# Fitting a helical minibinder to the strands of a DUF1488 protein

The site on this DUF1488 family protein from Hyphomicrobiales posed a mixed chemical problem. Its strands displayed valine, isoleucine and alanine side chains among acidic and basic ones, so a binder had to cover nonpolar surface while accommodating charges of both signs.

Target sequence: MSENSPYPDCVKYHAENNSTIFAVTNDDGEVVAVHEVFLSSDAREVGRRTTGLPEEGFVRFRGVGPATIVKDEPEEGMRLWADTGREVWVDVTGIPDSASAAN

Starting minibinder, 92 residues: MKSKDERIEEILDKIIKILRKSPKALFAIMYAFDMREALKHYENPKALAQAKNYLESVRREIKRPYVIRSISKKNIKRVERLLDELEKVINN

Co-folded model of the target and the binder:
């Protein structure tokens, strides 16, 4: 487990890629996968990619009570956590990679 | 002696094991995963060039003060040595 702030460190904006990044952590707090959502210049989603071993963990939003499991929708999980303050874990194993449109 | 493929994988495993212990190093971890995927195809010049870019991004990200505080100076030096070794392997 990270000694400080395992949440919200699970979500960051990456300016170089223009992407939102979600950390997938195991029960020991180690990052086992990264789920990245690429954005266009007008902030529309244009692709997603997961690297690492997403089946070994969850995107974890620390909160009150037992974890609510959200499947394949990390943004919805984040919204639920932000709206309720409840612990939310997001399983991202069902999200296929969607490459950016080839140019 | 170990093959080039085996040397690359061993170095990558060591780098990732150190970095993944700290979510504070998330960008470095992301670049390390990307570097590993690209290096599966190191014989392709485009993939190799991408891997070298990711390697430089890992170097940059591990120098951030909040990453150093999270992982320790000792481990940062170990990662830097491993990145130098990896760069030598992929440039040959």
């Amino acid at each position: 487990m990270s000694e400080n702030s395992p949440y919200p460190d699970c979500v960051k904006y990456h300016a170089e890629n223009n992407s939102t990044i979600f950390a997938v952590t195991n029960d020991d707090g180690e990052v086992v996968a990264v789920h990245e959502v690429f954005l266009s210049s007008d902030a529309r989603e244009v692709g997603r990619r997961t690297t690492g071993l997403p089946e070994e963990g969850f995107v974890r939003f620390r909160g009150v009570g037992p974890a609510t499991i959200v499947k394949d929708e990390p943004e919805e999980g984040m919204r639920l956590w932000a709206d309720t303050g409840r612990e939310v874990w997001v399983d991202v194993t069902g999200i296929p990679d969607s490459a950016s449109a080839a140019n | 002696m170990k093959s080039k493929d085996e040397r690359i994988e061993e170095i990558l495993d060591k780098i990732i094991k150190i970095l993944r212990k700290s979510p504070k190093a998330l960008f470095a971890i992301m670049y390390a995963f990307d570097m590993r995927e690209a290096l599966k195809h190191y014989e392709n010049p485009k993939a190799l060039a991408q891997a070298k870019n990711y390697l430089e991004s890992v170097r940059r990200e591990i120098k951030r003060p909040y990453v150093i505080r999270s992982i320790s100076k000792k481990n940062i030096k170990r990662v830097e040595r491993l990145l130098d070794e990896l760069e030598k392997v992929i440039n040959n």

All structures and binding changes described here were predicted by computation, not observed in experiments.

At the start, the binder's second helix laid L26, F27, I29, M30, Y31 and F33 across the target's strands. Around them, binder R20, K24, D34 and R60 formed salt bridges with target E30, D9, R49 and E16, respectively. Each mutant was made from the best design so far, called the parent, and compared with it.

## P23->Q

P23->Q was predicted to make the binder grip the target far better. In the loop before the second helix, proline had touched target V31. Glutamine kept that contact and also reached target T25, while binder K21 gained a salt bridge with target E30. A longer side chain or a less constrained backbone may have helped the loop settle. The mutation was carried forward.

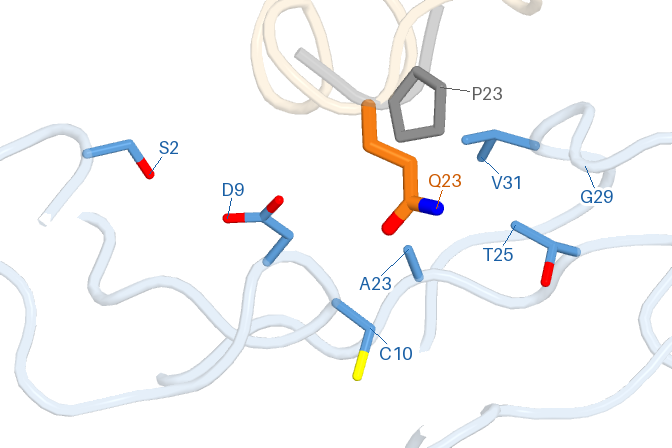
P23->Q, with the old side chain in gray, the new one in orange and target residues, including T25 and V31, in blue. These views use one predicted model apiece and draw its polar contacts as dashes; the text follows the consensus of the predictions, so the two can differ.

## F27->W

For F27->W, the predicted outcome was a loss of affinity. On the second helix, phenylalanine had rested against target K12, Y13, H14 and I21. Tryptophan exchanged the Y13 contact for one with target M1, suggesting that the larger ring sat less comfortably along this strand. The parent was kept.

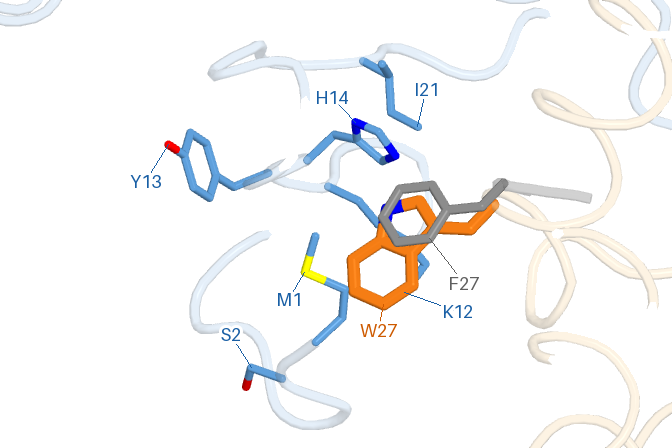
F27->W beside target M1, K12, Y13, H14 and I21.

## F27->Q

With F27->Q in place, the mutant was expected to far outperform the parent as a binder. Glutamine gave up the ring's contacts with target Y13 and I21, but stayed against K12 and formed a hydrogen bond to H14. Binder Q23 also gained contacts with target D9, C10 and A23. A flexible amide probably suited the neighboring lysine and histidine better than either aromatic ring. This mutant became the parent.

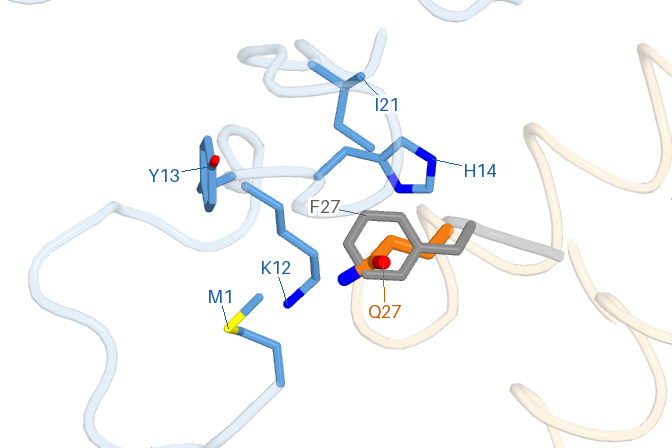
F27->Q beside target K12, Y13, H14 and I21.

## Q23->D

The Q23->D mutant was modelled as a far worse binder than the parent. Glutamine had lain against target D9, C10, A23 and T25, whereas the aspartate mutant could not be placed reliably on the target. Shortening the side chain and bringing a negative charge near D9 were plausible causes. The binder kept Q23.

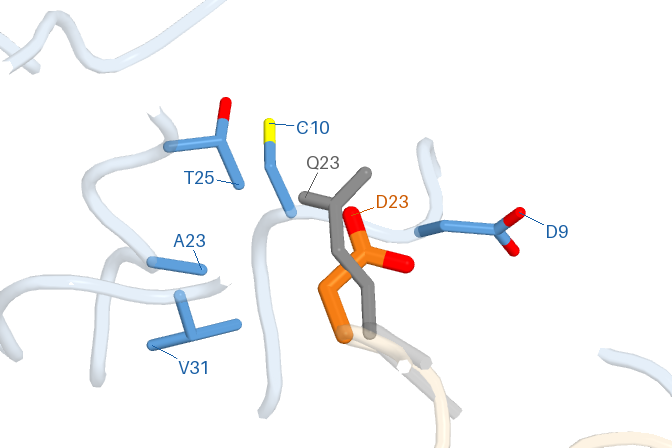
Q23->D with target D9, C10, A23 and T25.

## R20->Y

R20->Y made the predicted binding far weaker. Tyrosine, on the first helix, preserved the backbone hydrogen bond and packing with target V31 but lost arginine's salt bridge to target E30. Among other shifts, binder D34 replaced Y31 as a hydrogen-bond partner of target H14, and binder F33 left target V32. The missing positive charge was a likely cause, and the mutation was dropped.

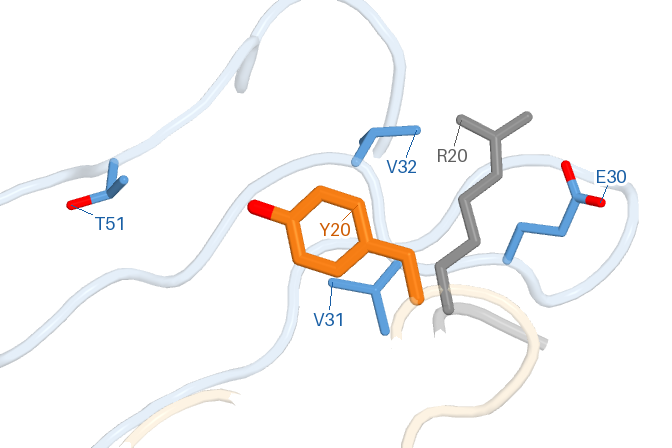
R20->Y with target E30, V31 and V32.

## Q23->G

The prediction for Q23->G was a large loss of affinity. Glycine removed the side chain that had spanned target D9, C10, A23 and T25, and no dependable bound arrangement emerged. Since glycine added no charge, lost packing or a floppier loop might have been enough to do the damage. The parent stood.

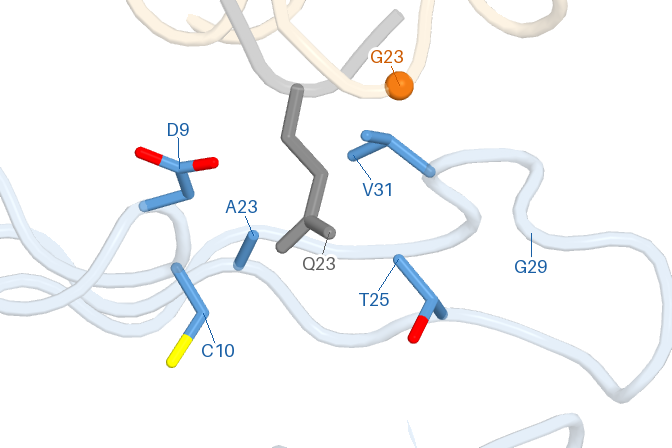
Q23->G near target D9, C10, A23 and T25.

## R20->K

With R20->K, the mutant was expected to roughly match the parent in binding. Lysine lost the packing against target V31 but retained the backbone hydrogen bond to it, along with the salt bridge to target E30. Set beside the tyrosine result, this suggested that charge mattered more than arginine's particular shape. The binder retained R20.

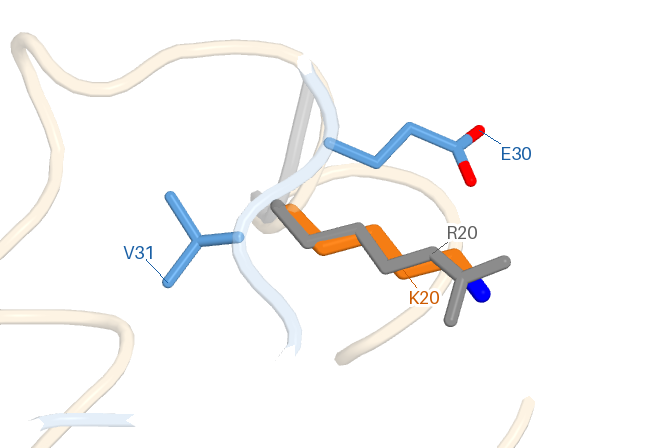
R20->K next to target E30 and V31.

## L26->K

Against this target, L26->K gave a far worse predicted binder than the parent. Leucine, early in the second helix, had nestled against target I21, A23 and V34. The mutant had no trustworthy placement, but burying a charged amine among those nonpolar side chains would probably have been costly. The mutation was discarded.

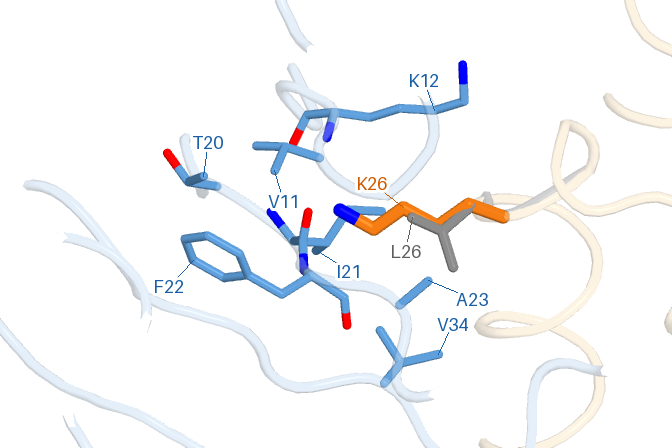
L26->K laid onto the parent's pose, with target I21, A23 and V34.

## Y66->N

Y66->N weakened the computed binding. Tyrosine, on the fourth helix, had only grazed target S2 and K12, and asparagine met target E3 instead. Farther away, binder Y31 lost its hydrogen bond to target H14 while binder D34 gained one, and binder F33 lost contact with target V32. These mixed changes offered no clear explanation. The parent was retained.

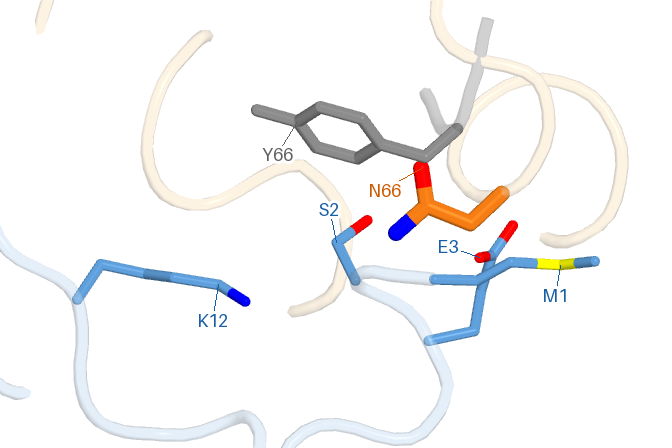
Y66->N near target S2, E3 and K12.

## D34->K

For D34->K, the predicted outcome was a gain of affinity. Aspartate, on the second helix, had paired with target R49. Lysine paired with target E36 instead, packed against target R49, T51 and N103, and donated a hydrogen bond to the N103 backbone. Its reach probably repaid the cost of lying near the positive R49.

Contacts also shifted elsewhere. Binder K24 gained a backbone hydrogen bond with target K12, binder L26 traded target V34 for V31, and binder Q23 let go of target D9 and C10. The mutation joined P23->Q/F27->Q in the parent.

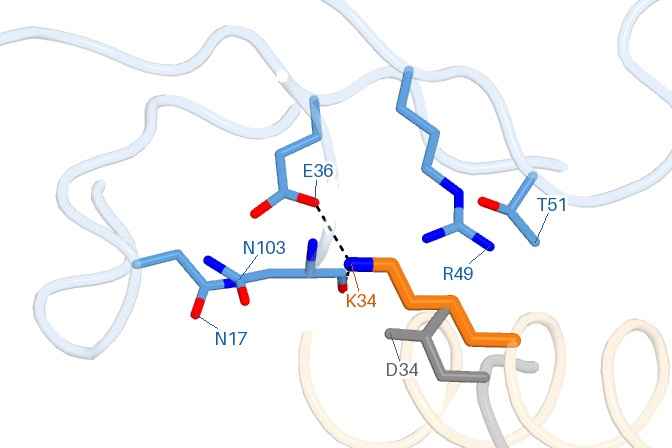
D34->K among target E36, R49, T51 and N103.

## Q23->W

Q23->W was predicted to leave the parent the better binder by far. Glutamine had contacted target A23 and T25, whereas tryptophan lay against target D9 and K12. The bulky ring apparently could not occupy the same spot, and its new contacts did not seem to compensate. Glutamine stayed.

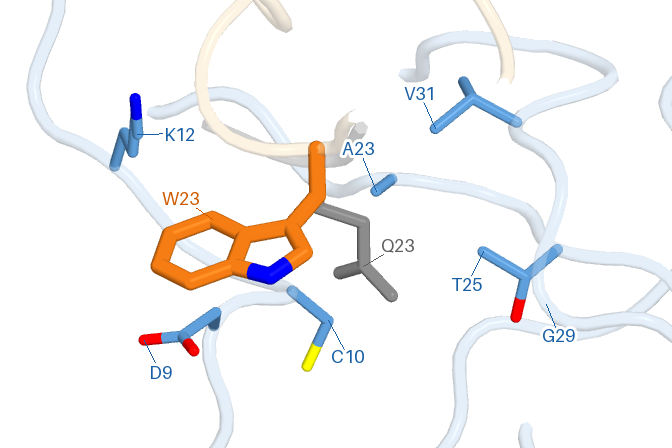
Q23->W with target D9, K12, A23 and T25.

## K34->E

The K34->E mutant was computed to bind far worse than the parent. Glutamate formed a salt bridge with target R49 and a hydrogen bond to target T51, but gave up the contacts with target N103 and faced target E36 with a like charge. Binder E37 also lost its own salt bridge to R49, so the new acid may have merely competed for a partner already engaged. Lysine was kept.

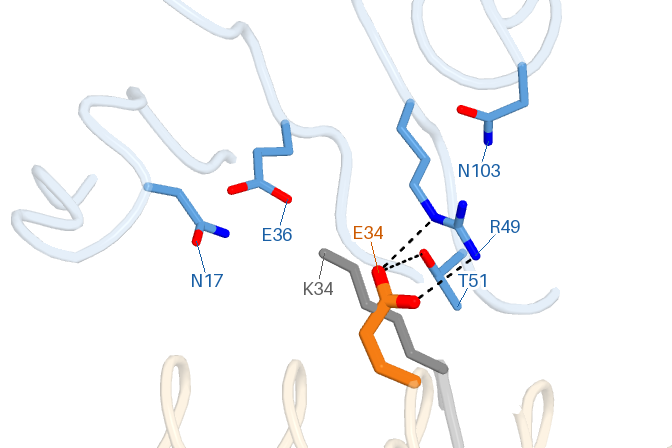
K34->E among target E36, R49, T51 and N103.

## S57->H

S57->H made essentially no difference to predicted binding. Serine, on the third helix, had no lasting contact with the target, and histidine only brushed target E16. Binder Y66 gained a hydrogen bond to target K12, while binder K34 lost contact with target T51 and binder E37 lost its bridge to target R49. These changes may have balanced out, and the mutation was not adopted.

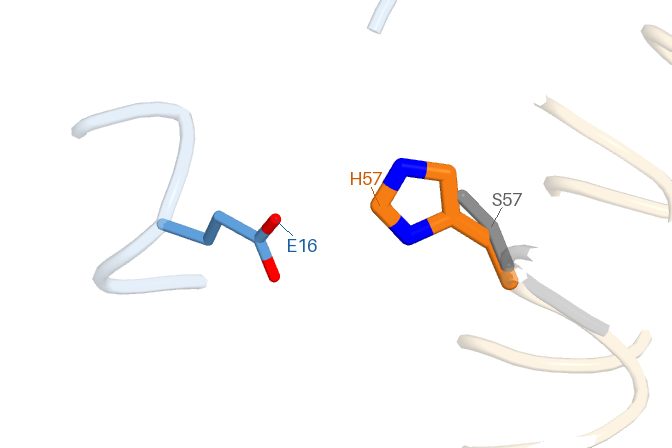
S57->H near target E16.

## L26->Y

The computed result of L26->Y was a steep loss of affinity. In this parent, leucine had fitted against target K12, I21, A23 and V31. With tyrosine, the complex was too uncertain to describe. The rigid ring and its hydroxyl may have been too large or too polar for that patch, and the parent was unchanged.

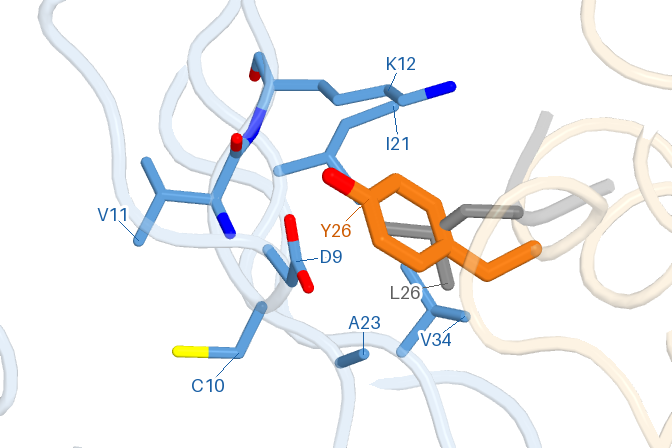
L26->Y beside target K12, I21, A23 and V34.

## M30->V

With M30->V, the mutant was expected to fall far behind the parent as a binder. Methionine had stretched from the second helix to target H14, V34 and E36, and the mutant yielded no reliable complex. Valine is also nonpolar, but it was probably too short to span that surface, and its branching is less favorable in a helix. Methionine remained.

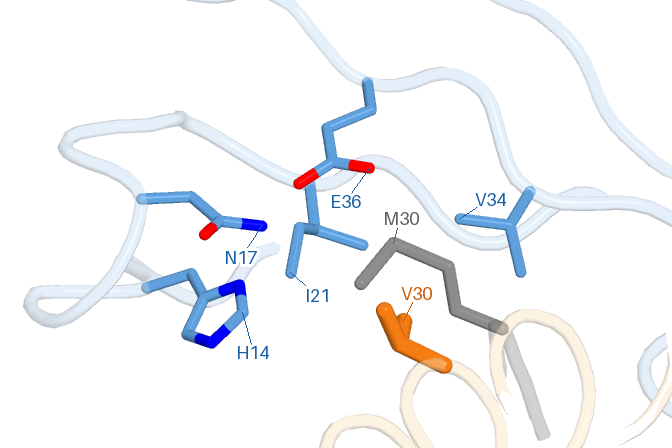
M30->V with target H14, V34 and E36.

## M30->R

The M30->R mutant was a far worse binder than the parent in the predictions. Its position on the target was unresolved, so the fate of methionine's contacts with target H14, V34 and E36 was unknown. Arginine had ample length, but its charged end may have been poorly tolerated beside V34, even with E36 nearby. The mutation was set aside.

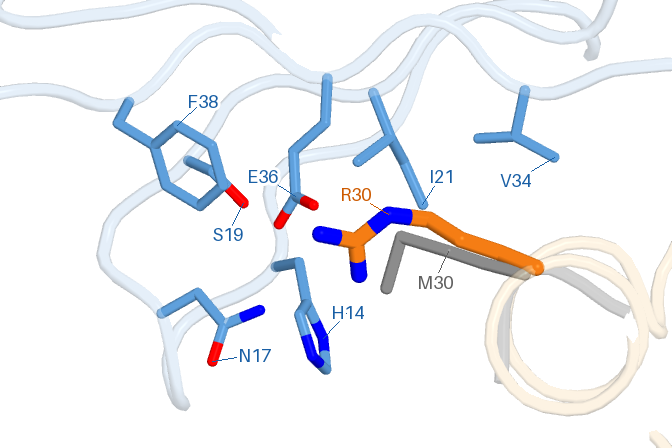
M30->R laid onto the parent's pose, with target H14, V34 and E36.

## P23->Q/F27->Q/D34->K

The best design overall carried P23->Q/F27->Q/D34->K and was predicted to bind far better than the start, with a confidently modelled interface.

Final sequence: MKSKDERIEEILDKIIKILRKSQKALQAIMYAFKMREALKHYENPKALAQAKNYLESVRREIKRPYVIRSISKKNIKRVERLLDELEKVINN

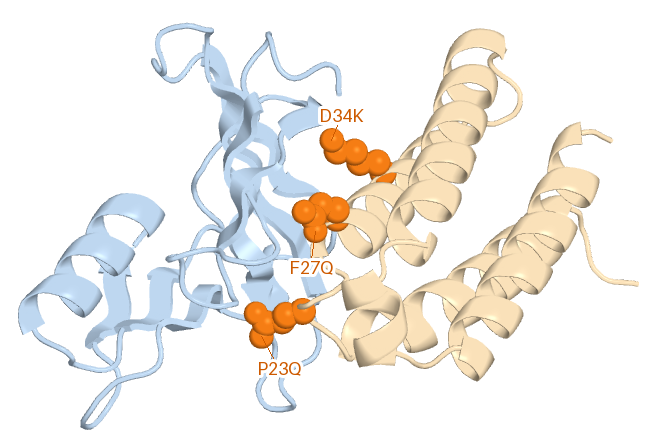
The whole final complex, with the target in pale blue, the binder in pale orange and the side chains of P23->Q/F27->Q/D34->K as orange spheres.

## What this target wanted from a binder

The predictions favored a nonpolar center on the binder's second helix, where L26, I29, M30 and F33 covered the target surface around I21, A23, V31 and V34. Leucine at binder position 26 was strongly preferred to lysine or tyrosine, and methionine at 30 to valine or arginine, which argued against adding charge or changing size there. Binder I29 and F33 were never varied.

Beside that center, the predictions favored glutamine at binder positions 23 and 27. Position 23 seemed to need a neutral side chain of moderate length, since proline, glycine, aspartate and tryptophan all fared much worse. Position 27 did better without an aromatic ring, although in the final complex its glutamine packed against target H14 and I21 without the earlier hydrogen bond.

At the rim, the predictions favored positive charges facing the target's acids: arginine or lysine at binder position 20 for target E30, and lysine at binder position 34 for target E36. They argued against an acid at 34, and the preferred arrangement left target R49 to pair with binder E37.